# Changes to an antibody Fv directed at the molybdopterin synthase sulfur carrier subunit

The target was the molybdopterin synthase sulfur carrier subunit.

Target sequence: MIKVLFFAQTRELVGVDSVDVEANFDTVESLRAHLAEQEGKWSLALEAGKLLAAVNQSIVPLETTLQDGDEVAFFPPVTGG

Starting Fv, numbered sequentially along each chain: VH: QVQLTESGPGLVAPSQSLSITCTVSGFSLTNYSVHWVRQPPGKGLEWLVVIKIDGDEYYNSALKSRLSISKDNSKSQVFLKMNSLQTDDTAMYYCARGKLMDYWGQGTTLTVSS VL: DIELTQSPATLSVTPGDSVSLSCRASQSIDTDLHWYQQKSHESPRLLIKYASTLHSGIPSRFSGSGSGTDFTLSINSVETEDFGMYFCQQVDDYPRTFGGGTKLEIK

Predicted starting complex, target first:
Amino acid sequence: MIKVLFFAQTRELVGVDSVDVEANFDTVESLRAHLAEQEGKWSLALEAGKLLAAVNQSIVPLETTLQDGDEVAFFPPVTGG
Amino acid sequence: QVQLTESGPGLVAPSQSLSITCTVSGFSLTNYSVHWVRQPPGKGLEWLVVIKIDGDEYYNSALKSRLSISKDNSKSQVFLKMNSLQTDDTAMYYCARGKLMDYWGQGTTLTVSS
Amino acid sequence: DIELTQSPATLSVTPGDSVSLSCRASQSIDTDLHWYQQKSHESPRLLIKYASTLHSGIPSRFSGSGSGTDFTLSINSVETEDFGMYFCQQVDDYPRTFGGGTKLEIK
């Protein structure tokens, strides 16, 4: 399982703090694209190019590979603390 | 590069069935829905159907009894079928990617004529 | 189904004019509205998503506004490449629906 966390404006737009997903994603980018297809404002919240991601509390490029048990966070670039 | 390409029969007689294929590349059908939209000559856009990544299908209310959609993720193909064609089904048929419909194919023309 | 009414049907302008296109929904759709451009013999092109967010690669002379039932696409200083059809689409509910379109043409 991969735990996905949302912070700041990203959390406000998706309307949840976190989701758990199966570890079926090769990269952070594949996870982002999959989640962005959900109903509501997910495609706006998770738009590539203005989104930062962290894996296990380290900010990483979207091309970063994922492993089972990883924790992924999505947030906007100017997160207030 | 993201690409969608429609292919279909071109000319069909009334009462026959339409089968059109959307072949995609540059993205996975496990991560993006695909929509079908048609446009009669000189007229506006009419949304037809979507197949979502979870397999849910939603149809145009007026055409639901005549439409079906399916996909083959391994072949990167989405299939549109429409039964009982009439002359007013003559249109350009497009497929488009995802909730945003941010990428469209070039379209394929269907003419329904005796 | 949610109906979208676009007005005017045709808008004749000179390059350099600024224009506004209207889209009205039959019920509140919050900001769940996209705008598309279609030039002659081309596929539609996404311009504005979720009422006001400019899509990547679209010139900044395009902007969108509105929420609820009344939406506006604005073009500041129309260029010759902007002539064509403009469609709004609601993404609030299924079935998805398009407006009837506005034709932007040279005066």
């Amino acid at each position: 399982m991969i735990k996905v966390l949302f912070f700041a404006q990203t959390r406000e737009l998706v309307g949840v703090d976190s989701v758990d997903v199966e570890a079926n994603f090769d990269t952070v980018e594949s996870l982002r694209a999959h989640l962005a297809e959900q109903e509501g404002k997910w495609s706006l919240a998770l738009e590539a190019g203005k989104l930062l991601a962290a894996v296990n509390q380290s900010i990483v490029p979207l091309e970063t590979t994922l492993q089972d048990g990883d924790e992924v966070a999505f947030f906007p670039p100017v997160t207030g603390g | 590069q993201v690409q969608l390409t429609e292919s279909g029969p071109g000319l069909v007689a009334p009462s026959q069935s339409l089968s059109i294929t959307c072949t995609v590349s540059g993205f996975s059908l496990t991560n993006y829905s695909v929509h079908w939209v048609r446009q009669p000559p000189g007229k506006g856009l009419e949304w037809l159907v979507v197949i979502k990544i979870d397999g849910d299908e939603y149809y145009n209310s007026a055409l639901k009894s005549r439409l079906s959609i399916s996909k083959d993720n391994s072949k990167s193909q989405v299939f549109l079928k429409m039964n009982s064609l009439q002359t007013d089904d003559t249109a350009m048929y497009y497929c488009a990617r995802g909730k945003l419909m941010d990428y469209w194919g070039q379209g394929t023309t269907l003419t329904v004529s005796s | 189904d949610i109906e979208l009414t676009q007005s005017p049907a045709t808008l004749s302008v000179t390059p350099g004019d600024s224009v506004s296109l209207s889209c009205r929904a039959s019920q509140s759709i919050d900001t769940d509205l996209h705008w598309y451009q279609q030039k002659s013999h081309e596929s539609p092109r996404l311009l504005i998503k979720y009422a006001s967010t400019l899509h990547s690669g679209i010139p900044s002379r395009f902007s969108g506004s509105g929420s609820g039932t009344d939406f506006t696409l604005s073009i500041n200083s129309v260029e010759t490449e902007d002539f064509g059809m403009y469609f709004c689409q609601q993404v609030d509910d299924y079935p998805r629906t398009f407006g009837g379109g506005t034709k932007l043409e040279i005066k």

All structures and binding effects described here were predicted computationally, and none was measured.

## 1. Heavy-chain K99H

The first mutant carried heavy-chain K99H in CDR-H3. The lysine had no assignable contacts, because the starting Fv could not be placed reliably on the target. The change was predicted to improve binding greatly, and the mutant became the running best.

The histidine lay against target E39 and formed a backbone hydrogen bond with target E37. Its compact ring may have fitted this site better than a long, flexible lysine.

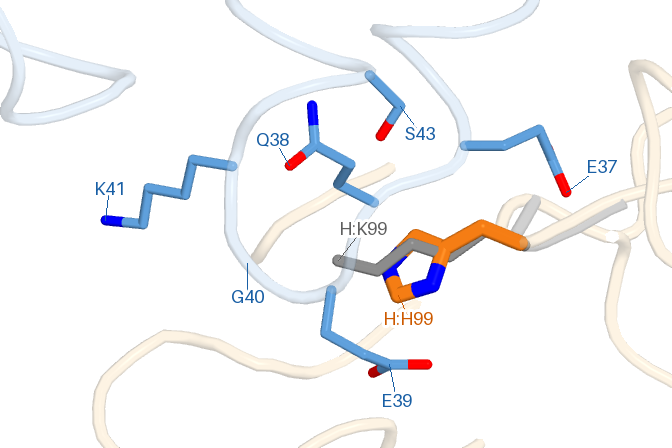
Heavy-chain K99H beside target E37, Q38, E39, G40, K41 and S43, with the old side chain gray, the new one orange and target residues blue. Throughout, dashed lines are the polar contacts of just the one model drawn; the text counts only contacts that most of the models share.

## 2. Light-chain K49R/Y94F

Light-chain K49R/Y94F altered a framework lysine that formed a salt bridge with target E47 and a CDR-L3 tyrosine that packed against and hydrogen-bonded to target E39. The expectation from modelling was weaker binding, and the pair was discarded.

The arginine kept the salt bridge, while the phenylalanine kept only the packing. Elsewhere, contacts shifted, with heavy-chain H99 leaving target E39 and heavy-chain L100 leaving target S43. The bulkier arginine may have displaced the interface, although neither change was tested alone.

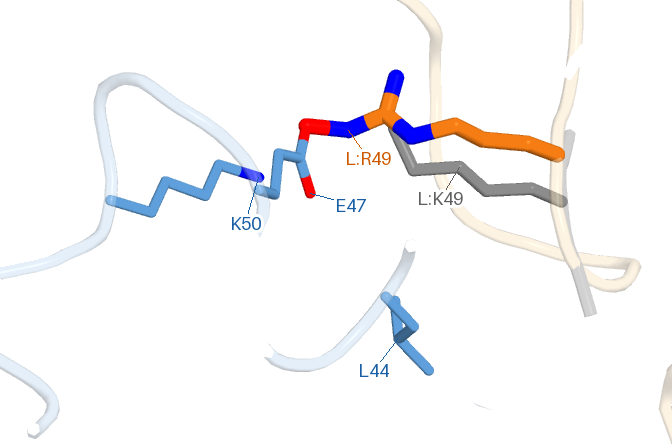
Light-chain K49R with target L44, E47 and K50.

## 3. Heavy-chain L100E and light-chain Y94F

Heavy-chain L100E replaced a CDR-H3 leucine resting on target S43, while light-chain Y94F again removed the hydroxyl bonded to target E39. Judged against the running best, the predicted effect on binding was an improvement, and both changes were carried forward.

The glutamate hydrogen-bonded to target S43 while preserving the packing, and the phenylalanine stayed against target E39. Light-chain D30 and D32 also gained salt bridges with target K41. A hydrogen-bond acceptor plausibly suited the serine better than leucine had, but the gain belonged to the pair.

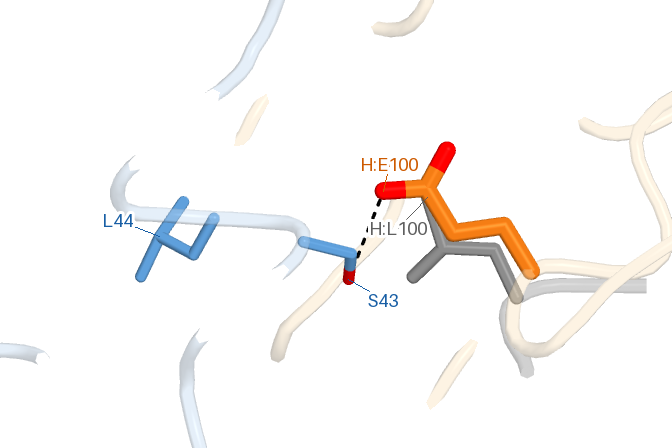
Heavy-chain L100E with target S43 and L44.

## 4. Heavy-chain N31S and light-chain F94N

Heavy-chain N31S shortened a CDR-H1 residue hydrogen-bonded to target H34, and light-chain F94N removed the ring against target E39. Computed binding went down, so the running best stood.

Both new residues only grazed the target. Heavy-chain T30 lost its backbone hydrogen bond to target H34, and light-chain R96 lost its salt bridge with target E39. The smaller side chains probably left both patches less well supported.

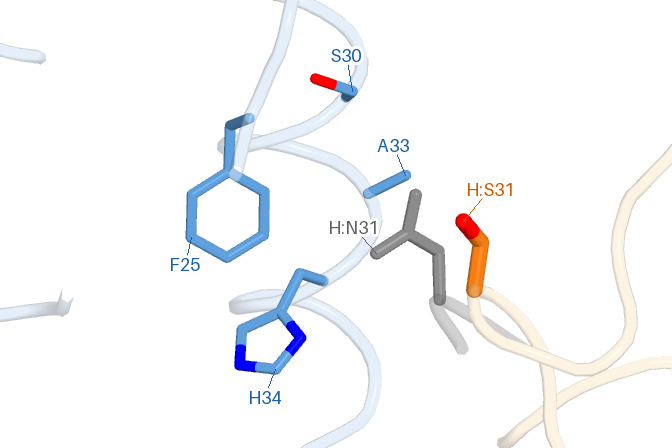
Heavy-chain N31S with target F25, S30, A33 and H34.

## 5. Light-chain D30A

Light-chain D30A removed a CDR-L1 carboxylate paired with target K41. It was predicted to make little difference to binding and was not retained.

The alanine made no lasting contact. The salt bridge from light-chain D32 to target K41 also disappeared, as did the hydrogen bond from light-chain Y50 to target S43. Charge pairing with this lysine therefore seemed to contribute little, as is common where water competes for the charges.

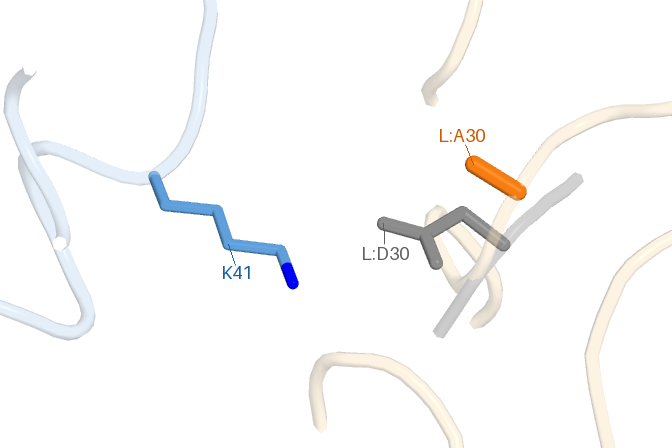
Light-chain D30A with target K41.

## 6. Light-chain L54Q/R96N

Light-chain L54Q/R96N replaced a CDR-L2 leucine that scarcely reached target K50 and the CDR-L3 arginine paired with target E39. Modelling suggested much weaker binding, and neither change was kept.

The glutamine remained as peripheral as the leucine, whereas the asparagine had no stable partner on the target. Loss of the salt bridge was the likelier cause, though it was not isolated.

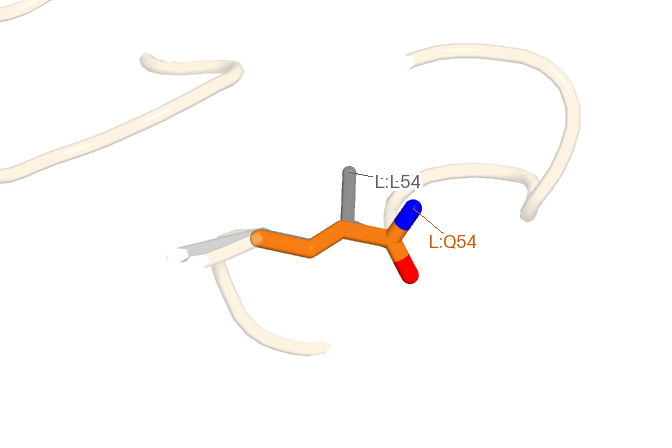
Light-chain L54Q, with no target residue near enough to be drawn.

## 7. Heavy-chain N31R

Heavy-chain N31R put a long, positive side chain in place of the asparagine bonded to target H34. Relative to the running best, the modelled effect was a reduction in binding, and the change was dropped.

The arginine reached instead to target F25 and the backbone of target N24. Heavy-chain T30 lost its bond to target H34, and heavy-chain I53 moved off target E37. New contacts, including some from heavy-chain H99, apparently failed to compensate for disturbing this patch.

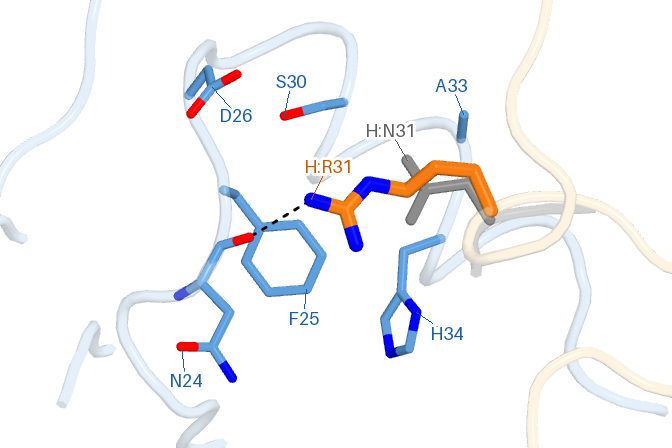
Heavy-chain N31R with target N24, F25, D26, S30, A33 and H34.

## 8. Heavy-chain I53D and light-chain F94Y

Heavy-chain I53D replaced a CDR-H2 isoleucine lying against target H34 and E37, and light-chain F94Y restored the hydroxyl on the ring beside target E39. Predicted binding fell sharply, leaving the running best in place.

The aspartate hydrogen-bonded to target H34 and the tyrosine to target E39, while heavy-chain T30 lost its bond to target H34. Placing a carboxylate near target E37 may have cost more than the new bonds returned, although the tyrosine could have contributed.

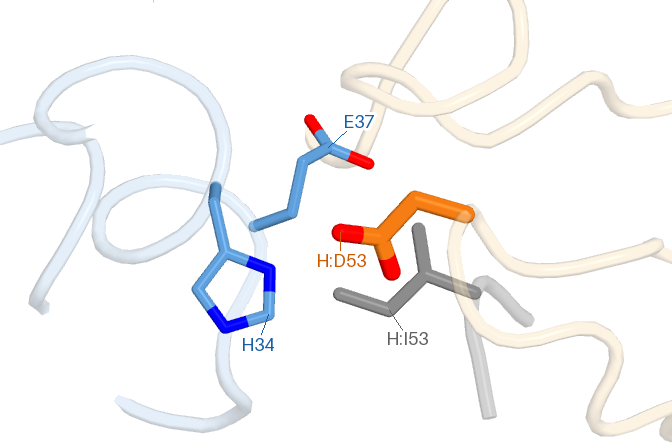
Heavy-chain I53D with target H34 and E37.

## 9. Heavy-chain E100Y

Heavy-chain E100Y exchanged the glutamate that touched and hydrogen-bonded to target S43 for an aromatic residue. It was predicted to impair binding severely and was rejected.

The tyrosine still lay against target S43, bonding to its backbone. However, packing was lost between heavy-chain Y32 and target E37, light-chain Y50 and target K41, and light-chain T53 and target L44. These scattered losses suggested that the ring could be accommodated only by shifting both chains.

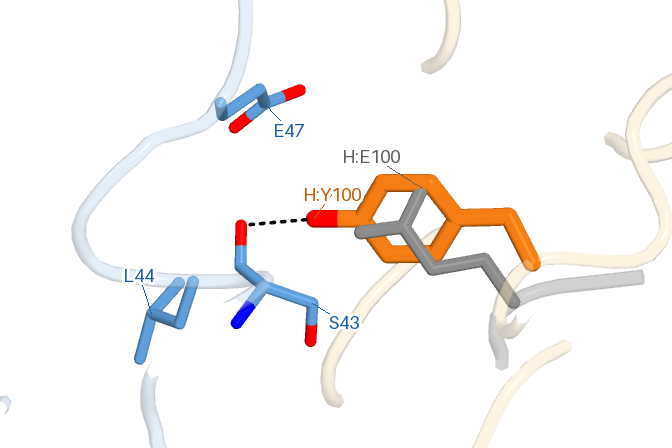
Heavy-chain E100Y with target S43, L44 and E47.

## 10. Light-chain D32M/V91P

Light-chain D32M/V91P replaced a CDR-L1 aspartate paired with target K41 and a CDR-L3 valine in marginal contact with target E39. The modelled expectation was stronger binding, and this mutant became the running best.

The methionine packed against target G40 and K41, while the proline remained marginal. Nonpolar contact with the glycine and the lysine's hydrocarbon stem may have been worth more than the salt bridge. Proline might also have stiffened its loop, and the two contributions could not be separated.

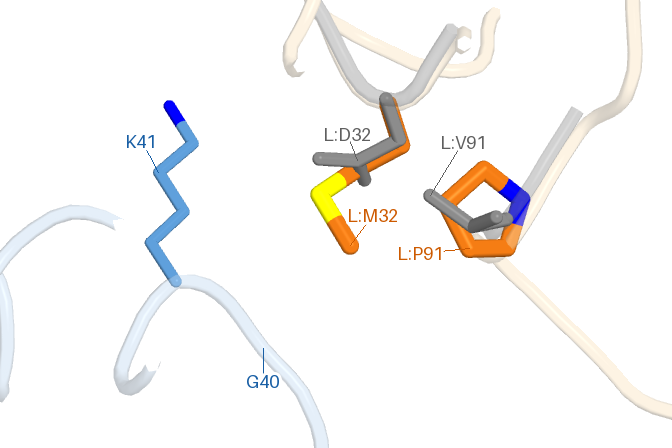
Light-chain D32M/V91P with target G40 and K41.

## 11. Light-chain Y50F

Light-chain Y50F altered a CDR-L2 tyrosine that lay across target K41 and L44 and hydrogen-bonded to target S43 and the backbone of target G40. Against the running best, the computed effect on binding was about neutral, and the change was not adopted.

The phenylalanine preserved the packing without the hydrogen bonds. The hydroxyl thus appeared dispensable, perhaps because its bonds only repaid the cost of removing it from water.

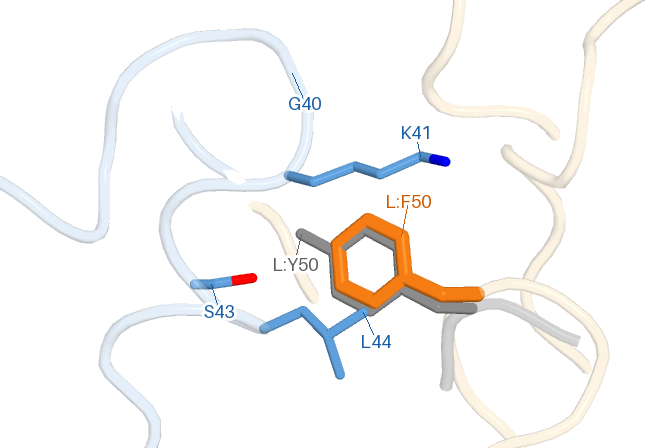
Light-chain Y50F with target G40, K41, S43 and L44.

## 12. Heavy-chain I53L and light-chain F94K

Heavy-chain I53L reshaped the side chain against target H34 and E37, and light-chain F94K replaced the ring on target E39. In the prediction, binding was far down, and the pair was discarded.

The leucine kept the isoleucine's contacts, but the lysine found no steady partner despite the nearby acid. Target E39 lost its salt bridge with light-chain R96 and lay close to the like-charged light-chain D92, while heavy-chain N31 lost its bond to target H34. The ring may have helped position target E39, although a cost from the leucine could not be excluded.

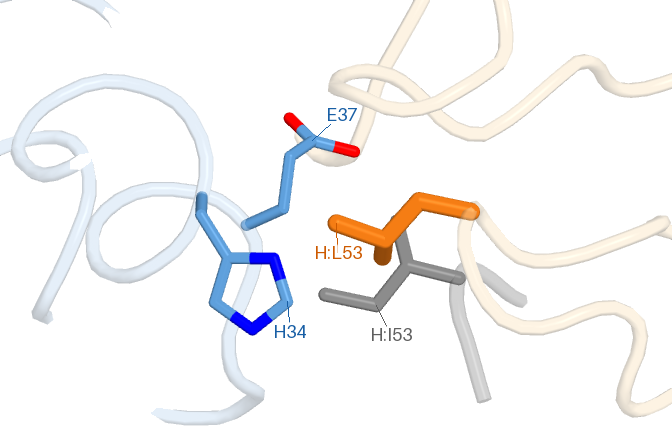
Heavy-chain I53L with target H34 and E37.

## 13. Light-chain Y50W/F94L

Light-chain Y50W/F94L enlarged the ring contacting target G40, K41, S43 and L44 and removed the one against target E39. The pair was predicted to impair binding greatly and was not kept.

The tryptophan touched target S43 and L44 without hydrogen bonding, and the leucine still met target E39. Farther away, heavy-chain T30 and N31 lost their bonds to target H34, and heavy-chain Y32 left target E37. Either change in shape might have tilted CDR-H1 away from the target helix.

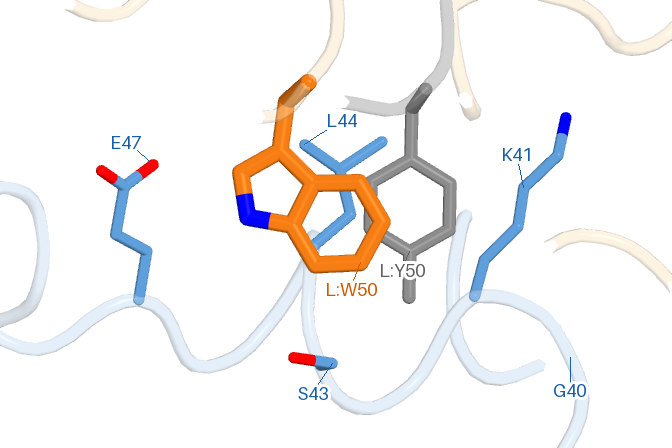
Light-chain Y50W with target G40, K41, S43, L44 and E47.

## 14. Heavy-chain Y32D/E100D

Heavy-chain Y32D/E100D replaced the tyrosine covering target A33 and E37 and shortened the glutamate bonded to target S43. Binding was expected to be much weaker, and the running best was retained.

The mutant could not be placed reliably on the target, so no contacts were available to explain the result. Lost aromatic packing, repulsion from target E37 and insufficient reach toward target S43 were all plausible causes.

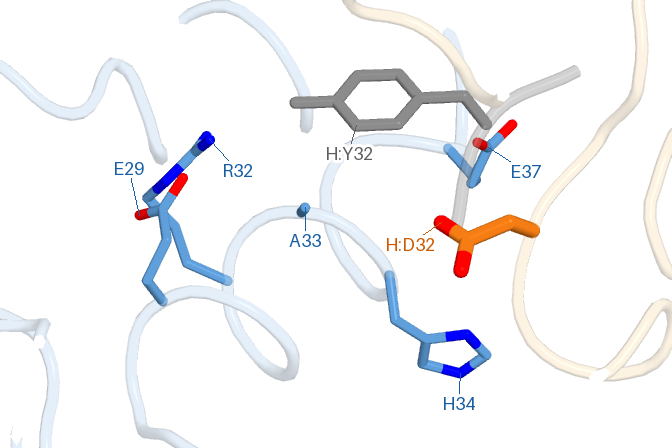
Heavy-chain Y32D with target E29, R32, A33, H34 and E37.

## 15. Heavy-chain I53P and light-chain Y50F

Heavy-chain I53P replaced the isoleucine against target H34 and E37, while light-chain Y50F removed the hydroxyl bonded to target G40 and S43. Compared with the running best, the predicted effect on binding was roughly neutral, and neither change was carried forward.

The proline only brushed the helix, and the phenylalanine stayed against target K41 and L44. Since light-chain Y50F alone had also been about neutral, close packing by the isoleucine appeared unnecessary.

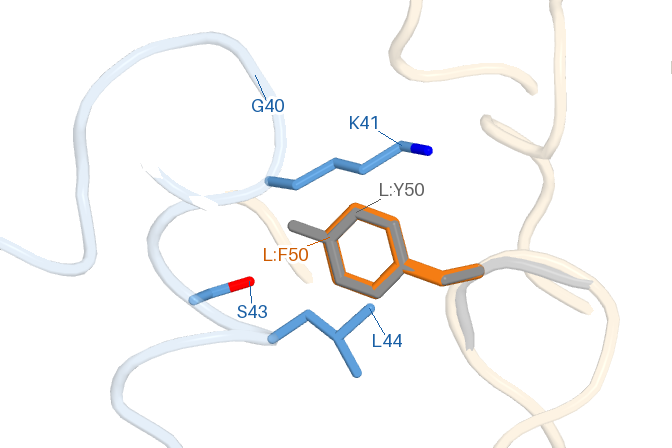
Light-chain Y50F with target G40, K41, S43 and L44.

## The best design and the target's preferences

The best design overall was mutant 10, which carried heavy-chain K99H/L100E and light-chain D32M/V91P/Y94F. Its interface was modelled with confidence, and it was predicted to bind far better than the starting Fv.

Final sequence: VH: QVQLTESGPGLVAPSQSLSITCTVSGFSLTNYSVHWVRQPPGKGLEWLVVIKIDGDEYYNSALKSRLSISKDNSKSQVFLKMNSLQTDDTAMYYCARGHEMDYWGQGTTLTVSS VL: DIELTQSPATLSVTPGDSVSLSCRASQSIDTMLHWYQQKSHESPRLLIKYASTLHSGIPSRFSGSGSGTDFTLSINSVETEDFGMYFCQQPDDFPRTFGGGTKLEIK

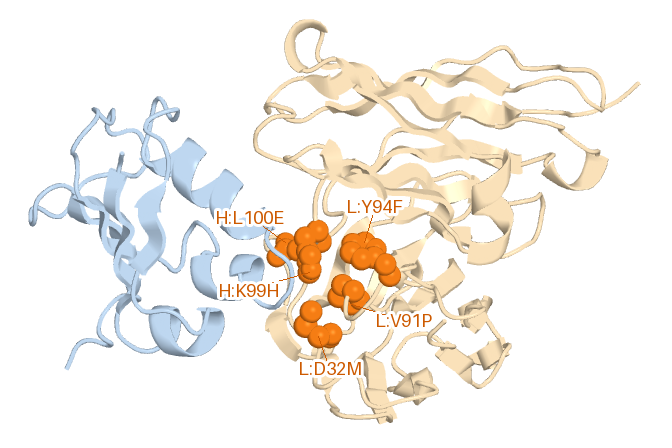
The whole final complex, with the target pale blue, the binder pale orange and side chains that differ from the start as orange spheres.

The predictions favored a binder that covered the target from A33 to E47, centered on the loop between its helical residues E37 and S43. The clearest evidence came from single changes in the heavy chain, where histidine was preferred to lysine at position 99, beside target E37; glutamate to tyrosine at 100, facing target S43; and asparagine to arginine at 31, facing target H34. Heavy-chain T30, Y32 and S33 added contacts along the helix bearing target H34 and E37.

Around target E39, the favored arrangement combined positive partners, light-chain R96 and heavy-chain K52, with the ring of light-chain F94. Target G40, K41 and L44 were met by the packing of light-chain M32, Y50 and T53, and target E47 by the charge of light-chain K49. These preferences were less certain, resting mainly on paired changes or on contacts alone.

The predictions tolerated loss of the light-chain D30 charge, the light-chain Y50 hydroxyl and close packing at heavy-chain 53. They disfavored a bulky ring at heavy-chain 100 and a long cation at heavy-chain 31. With the caution due to paired changes, they also argued against aspartate near target E37, tryptophan at light-chain 50, and removal of the ring or arginine beside target E39.